Q: The target is cellulose synthase from Burkholderiaceae.

Target sequence: MATRQKLQIVGITERTGVSAKTGKPYCMRTAQCILHQEKPEGTQLVVGTILLPNEVKGAAVGEFLADFEFMQSRDGALVPTIVELHPYGSSTQKPTAKAGQGLAATA

Starting minibinder: DIEFLNSLSNKEFDAILDAFVDLYRRMLKGGPSALSRSELRFFERFYFYFSQIAPEVLEEVEKEAQ

The predicted pose of the binder on its target:
């Protein structure tokens, strides 16, 4: 079974192009995330960036329960990979912009 | 590693992908011994990410080798 953890997506970037050497397209989607880990000493927040596989649907800014599987890279490292995102609670839409939050630098 | 790839300009990303393709072609033709130690480390490090990002590119290289 996949490991299910709370994942907050705060941003998504997408890079597309075509390989000049092969003529074939590529697509890289990444999520800027906060992972919420429940530990005996309290909730730990881990900030990071993770690849969004193209087959993963429903990715947007928001809170999710993410199913992870560990894949092994060719160099032997175990790489956590998102296999599915489940919207957390009833919140599936982008939050309304709100002045005065003060959590990040903004213009 | 994904943060590294994400930080690249489009030109830099394309150059990294092109280098990976060249190494993959050499690997498929002559096996791991066709690559230097540092080239093999680069190939093995990025193969997972490019298999997710650019599966059609990798498939094309594999077809060329058959």

None of these binders has been made or tested, so all structures and binding effects are predictions.

In the first round, is the predicted effect of N6R on affinity positive, negative, or null?

A: Null, so the starting design remains the current lead. In binder helix 1, N6 hydrogen-bonds to the target's T13 and T30. Arginine still rests against T30 but gives up both bonds, which suggests they are dispensable.

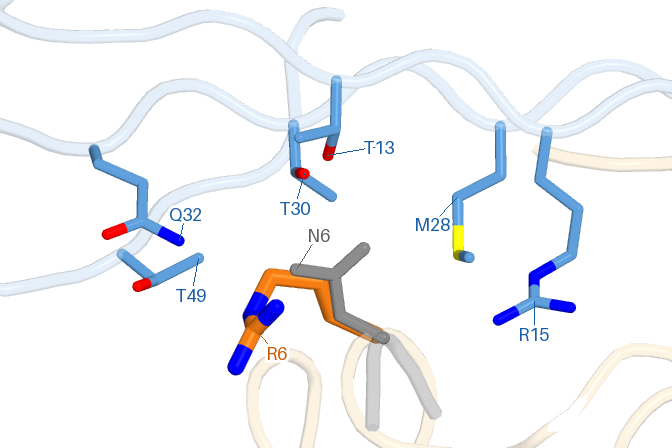
N6R, with the old side chain in gray, the new one in orange, and target residues including T13 and T30 in blue. Throughout, dashed lines are the polar contacts of just the one model drawn; some don't hold up in repeat predictions, and the text doesn't count them.

Q: Is I2L expected to strengthen binding?

A: No, predicted binding stays about the same, and I2 is kept. Both side chains at this helix 1 position lie against the target's T30, T49 and L51. Leucine also reaches I50, with no evident benefit.

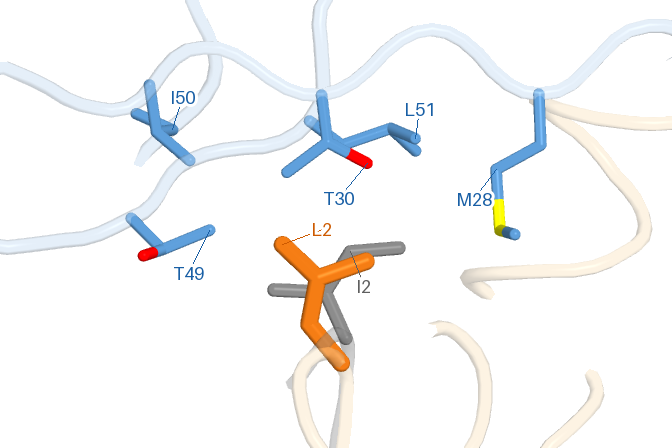
I2L beside target T30, T49, I50 and L51.

Q: Does the N10H variant lose or gain predicted affinity relative to the current lead?

A: Neither, so it is dropped. This helix 2 residue trades a hydrogen bond to target R15 for one to target Y26, plausibly an even exchange.

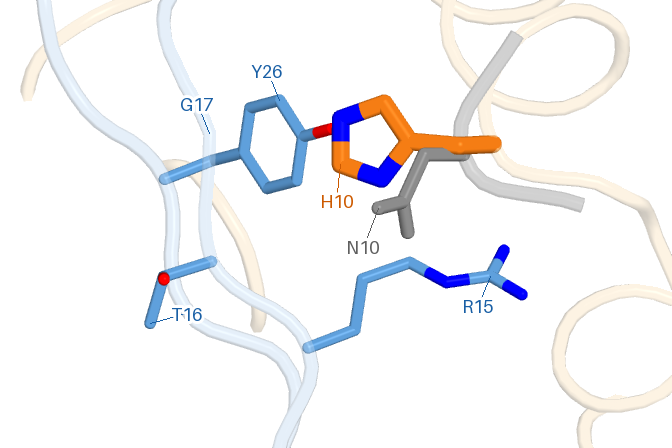
N10H near target R15 and Y26.

Q: Is the modelled effect of N6Y positive, negative, or null?

A: Positive, and N6Y enters the current lead. Asparagine's hydrogen bonds give way to a ring lying against T13, T30 and Q32 on the target's strands. Since arginine brings no gain here, the benefit probably comes from broader packing on this surface rather than size alone.

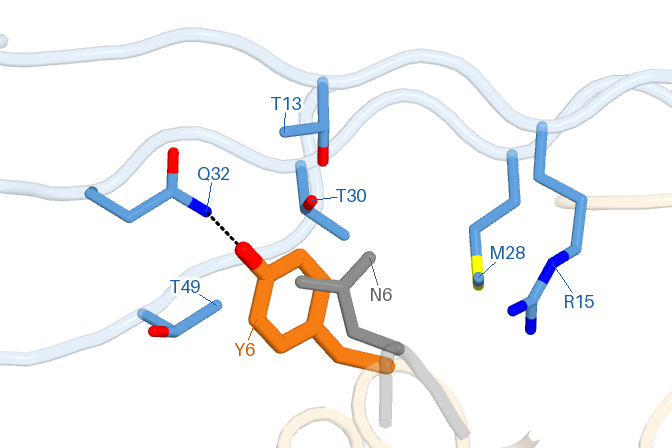
N6Y with target T13, T30 and Q32.

Q: Does D1S/N10Q strengthen binding in the predictions?

A: Yes, and both mutations are carried forward. Binder position 1 has no stable contact either way. Where N10 hydrogen-bonds to target R15, Q10 lies along that arginine and bonds to the target's Y26 and T16 backbone. The longer amide's reach is a plausible cause, though this round doesn't separate it from D1S.

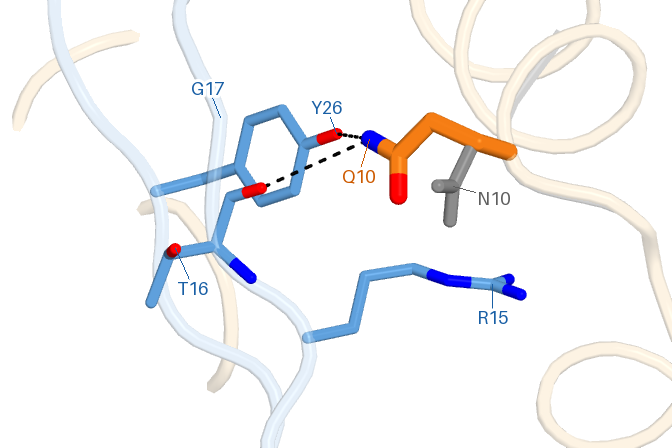
N10Q among target R15, T16 and Y26.

Q: Does E44P/Q52R gain or lose computed affinity?

A: It loses computed affinity and is set aside. Both helix 3 positions keep their target partners, R74 and D75 for 44 and L51 for 52, so those contacts don't explain it. Proline may disturb the helix, and binder L5 loses a backbone hydrogen bond to target R15, but neither mutation can be singled out.

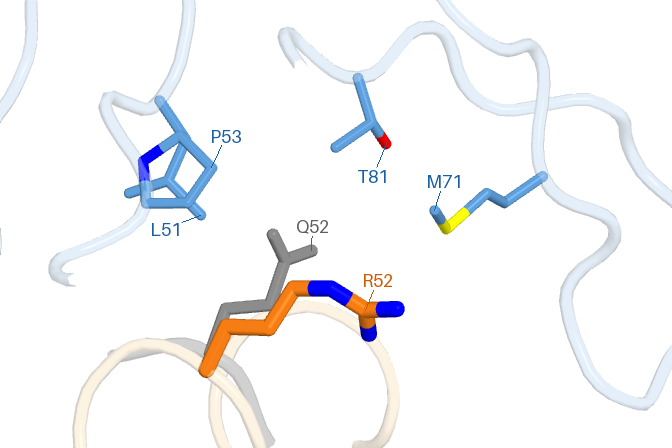
Q52R near target L51, P53, M71 and T81.

Q: For D14Y/Y47G, is the predicted effect positive, negative, or null?

A: Negative, so the current lead stands. In helix 2, D14 hydrogen-bonds to target Y26, whereas tyrosine only grazes Y26 and V18. In helix 3, glycine removes the ring that leans on target R74 and may loosen the helix. Either change could be responsible.

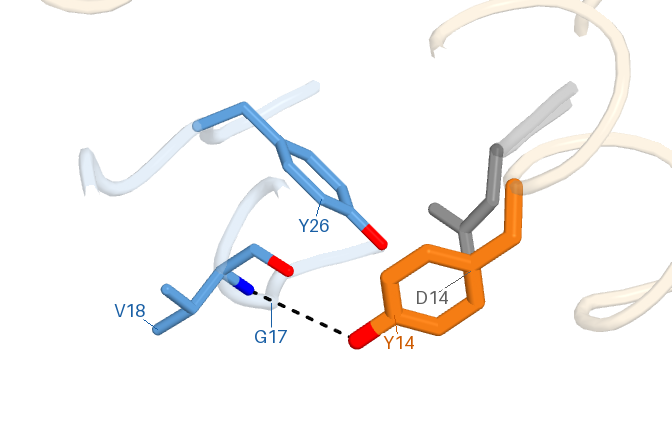
D14Y beside target G17, V18 and Y26.

Q: Should Y47F strengthen binding?

A: No, modelled binding is about level, and Y47 stays. Either ring sits against target R74, so the hydroxyl appears to add little.

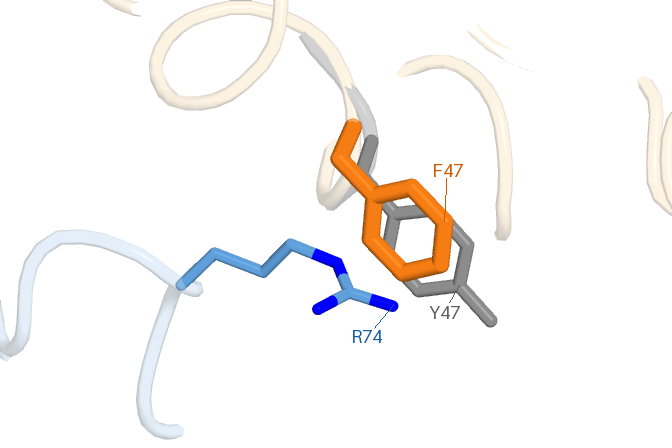
Y47F next to target R74.

Q: Is Q52F predicted to lose or gain affinity?

A: Neither, and Q52 is retained. Phenylalanine keeps glutamine's contact with target L51 and extends to P53, M71 and T81. A ring seems suited to that largely nonpolar patch, so the contacts leave the flat result unexplained.

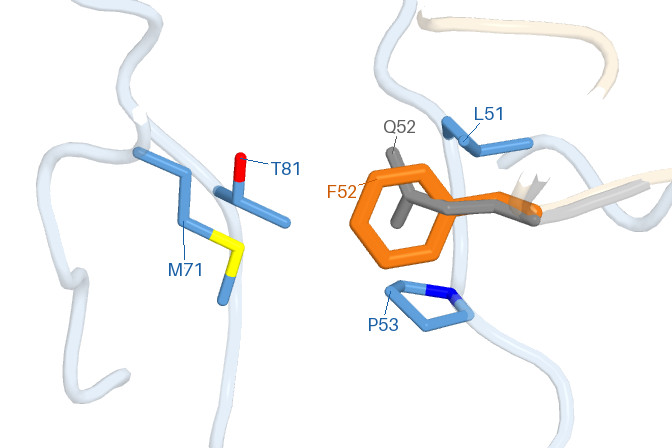
Q52F with target L51, P53, M71 and T81.

Q: Is the computed effect of L5D positive, negative, or null?

A: Strongly negative, so L5 stays. Its backbone hydrogen bond to target R15 disappears, and aspartate only brushes the target's R15 and M28. Its helix 1 neighbours suffer too: I2 leaves target T30 and L51, and Y6 leaves Q32. Replacing a hydrophobic side chain with a charge may unseat this helix.

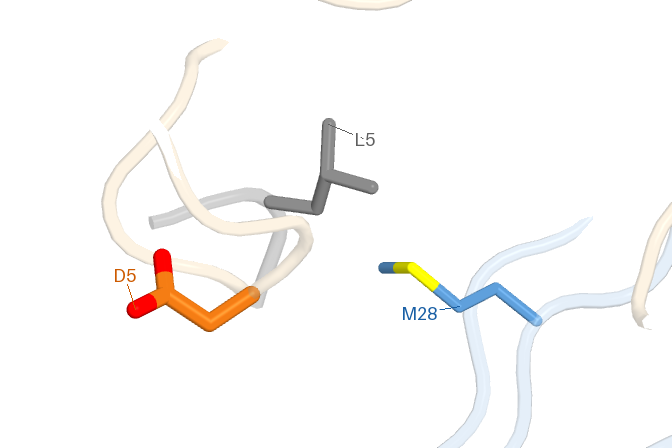
L5D near target M28.

Q: Does I2Y/E44Q strengthen predicted binding?

A: No, it is predicted to get much weaker, and the pair is discarded. Y2 reaches target V79 but loses T30, while Q44 keeps target R74 but loses D75. Binder Y6 and I53 also slip off target Q32 and Y26, respectively. The bulky ring may displace helix 1, or removing the negative charge beside R74 may be costly.

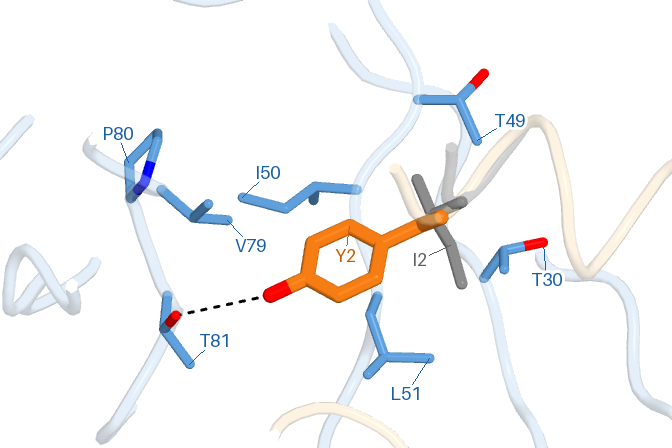
I2Y among target T30, I50, L51 and V79.

Q: Against the current lead, does E44W/Y49I lose or gain affinity?

A: It loses predicted affinity and isn't kept. Tryptophan touches target R74 but no longer D75, and isoleucine gives up binder Y49's faint contact with target L51 and V79. This again hints that glutamate suits position 44, though a second mutation clouds each comparison.

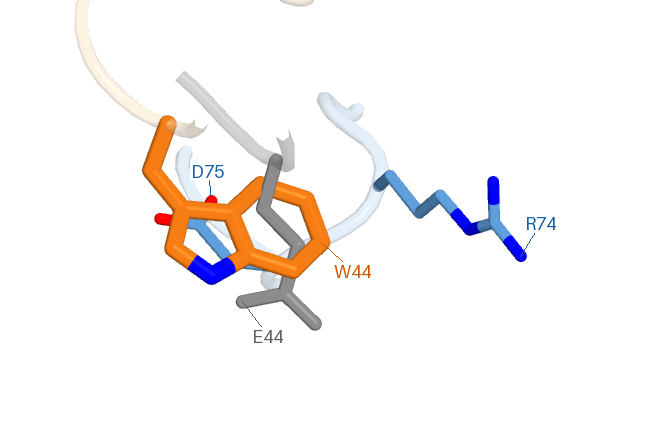
E44W beside target R74 and D75.

Q: Is the expected effect of F48Y positive, negative, or null?

A: Null, leaving the current lead unchanged. This helix 3 ring still sits on the target's M71, S73 and V79 and adds a hydrogen bond to T81. That bond may only repay the cost of taking the hydroxyl out of water.

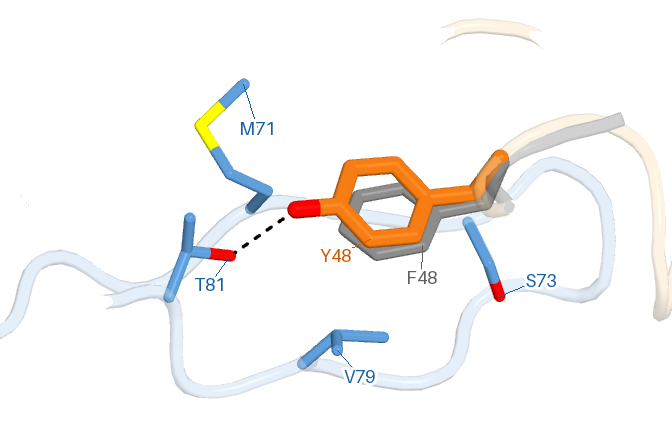
F48Y with target M71, S73, V79 and T81.

Q: Does F48L strengthen binding?

A: Yes, it strengthens predicted binding and joins the current lead. Leucine meets the same target residues, M71, S73 and V79, so no new partner accounts for the gain. A smaller, branched side chain may fit this patch better than either ring.

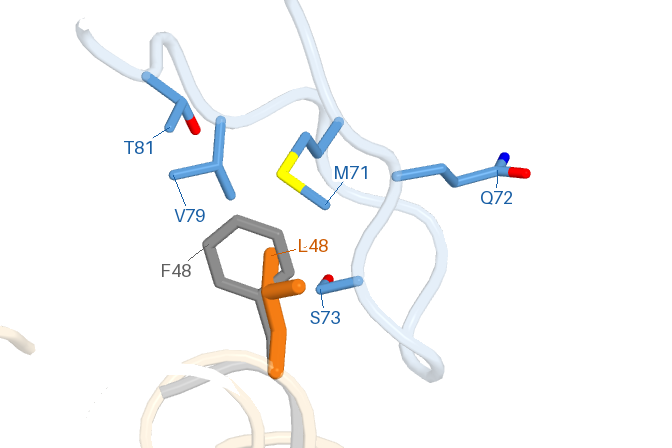
F48L with target M71, S73 and V79.

Q: Does the D14L/Y47E variant lose or gain modelled affinity?

A: The modelled loss is large, so neither mutation is kept. Leucine touches target Y26 without aspartate's hydrogen bond, and glutamate lies against target R74 with no salt bridge predicted. Binder Q10 and F13 also stop packing against target R15, and binder I53 against Y26. The disruption seems to spread, and its source can't be assigned to one mutation.

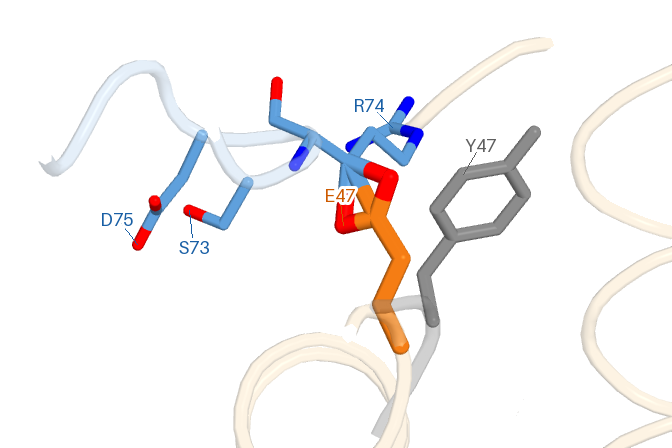
Y47E near target S73, R74 and D75.

Q: Is the predicted effect of Y6L/F13W positive, negative, or null?

A: Null, so the current lead holds. L6 keeps target T30 and T49 but loses T13 and Q32, including the hydrogen bond Y6 now makes to Q32. In helix 2, W13 preserves the packing against target R15, Y26 and M28 and hydrogen-bonds to Y26, while binder D14 loses its own bond there. Gains and losses may cancel.

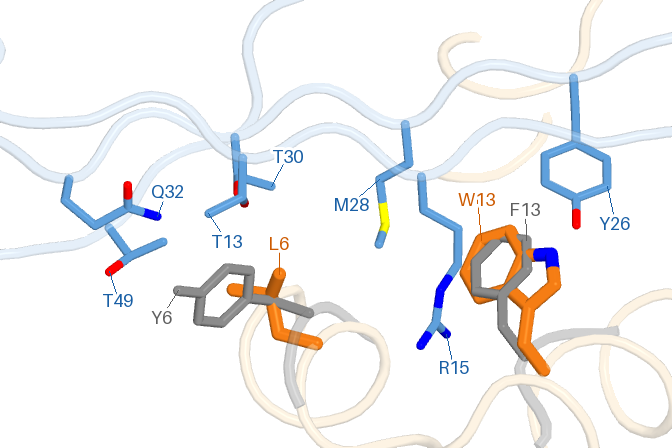
Y6L/F13W with target R15, Y26, M28, T30, Q32 and T49.

Q: Which design comes out best overall?

A: The one carrying D1S/N6Y/N10Q/F48L. It is predicted to bind far better than the start, with a confidently modelled interface.

Its sequence: SIEFLYSLSQKEFDAILDAFVDLYRRMLKGGPSALSRSELRFFERFYLYFSQIAPEVLEEVEKEAQ

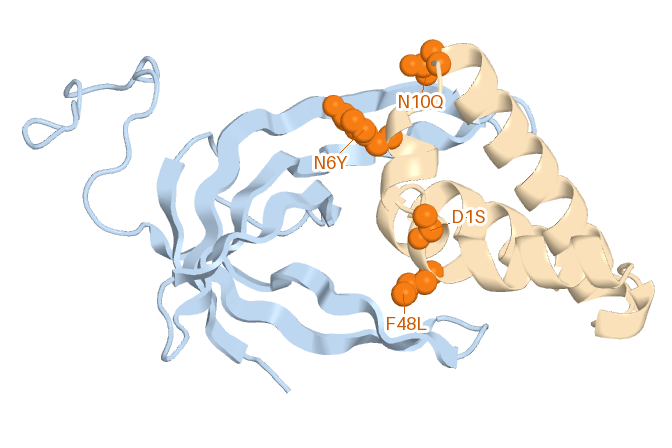
The whole final complex, with the target in pale blue, the binder in pale orange and the mutated side chains as orange spheres.

Q: What does this target want from a binder?

A: The predictions favor tyrosine at binder position 6, spread over target T13, T30 and Q32, and leucine at 48 against target M71, S73 and V79. They also favor glutamine at 10, reaching target T16 and Y26, though only seen together with S1. Hydrophobic binder residues 2, 13 and 53 cover the target's Y26, M28 and L51 between them.

They support keeping L5 and, less certainly because the evidence comes from pairs, D14 as a hydrogen-bond partner for target Y26, plus E44 and an aromatic residue at 47 beside target R74. They argue against aspartate at 5 and, with the same caution, tyrosine at 2 or proline and glycine in helix 3. Extra contacts alone, as with F52 or Y48, bring no predicted gain.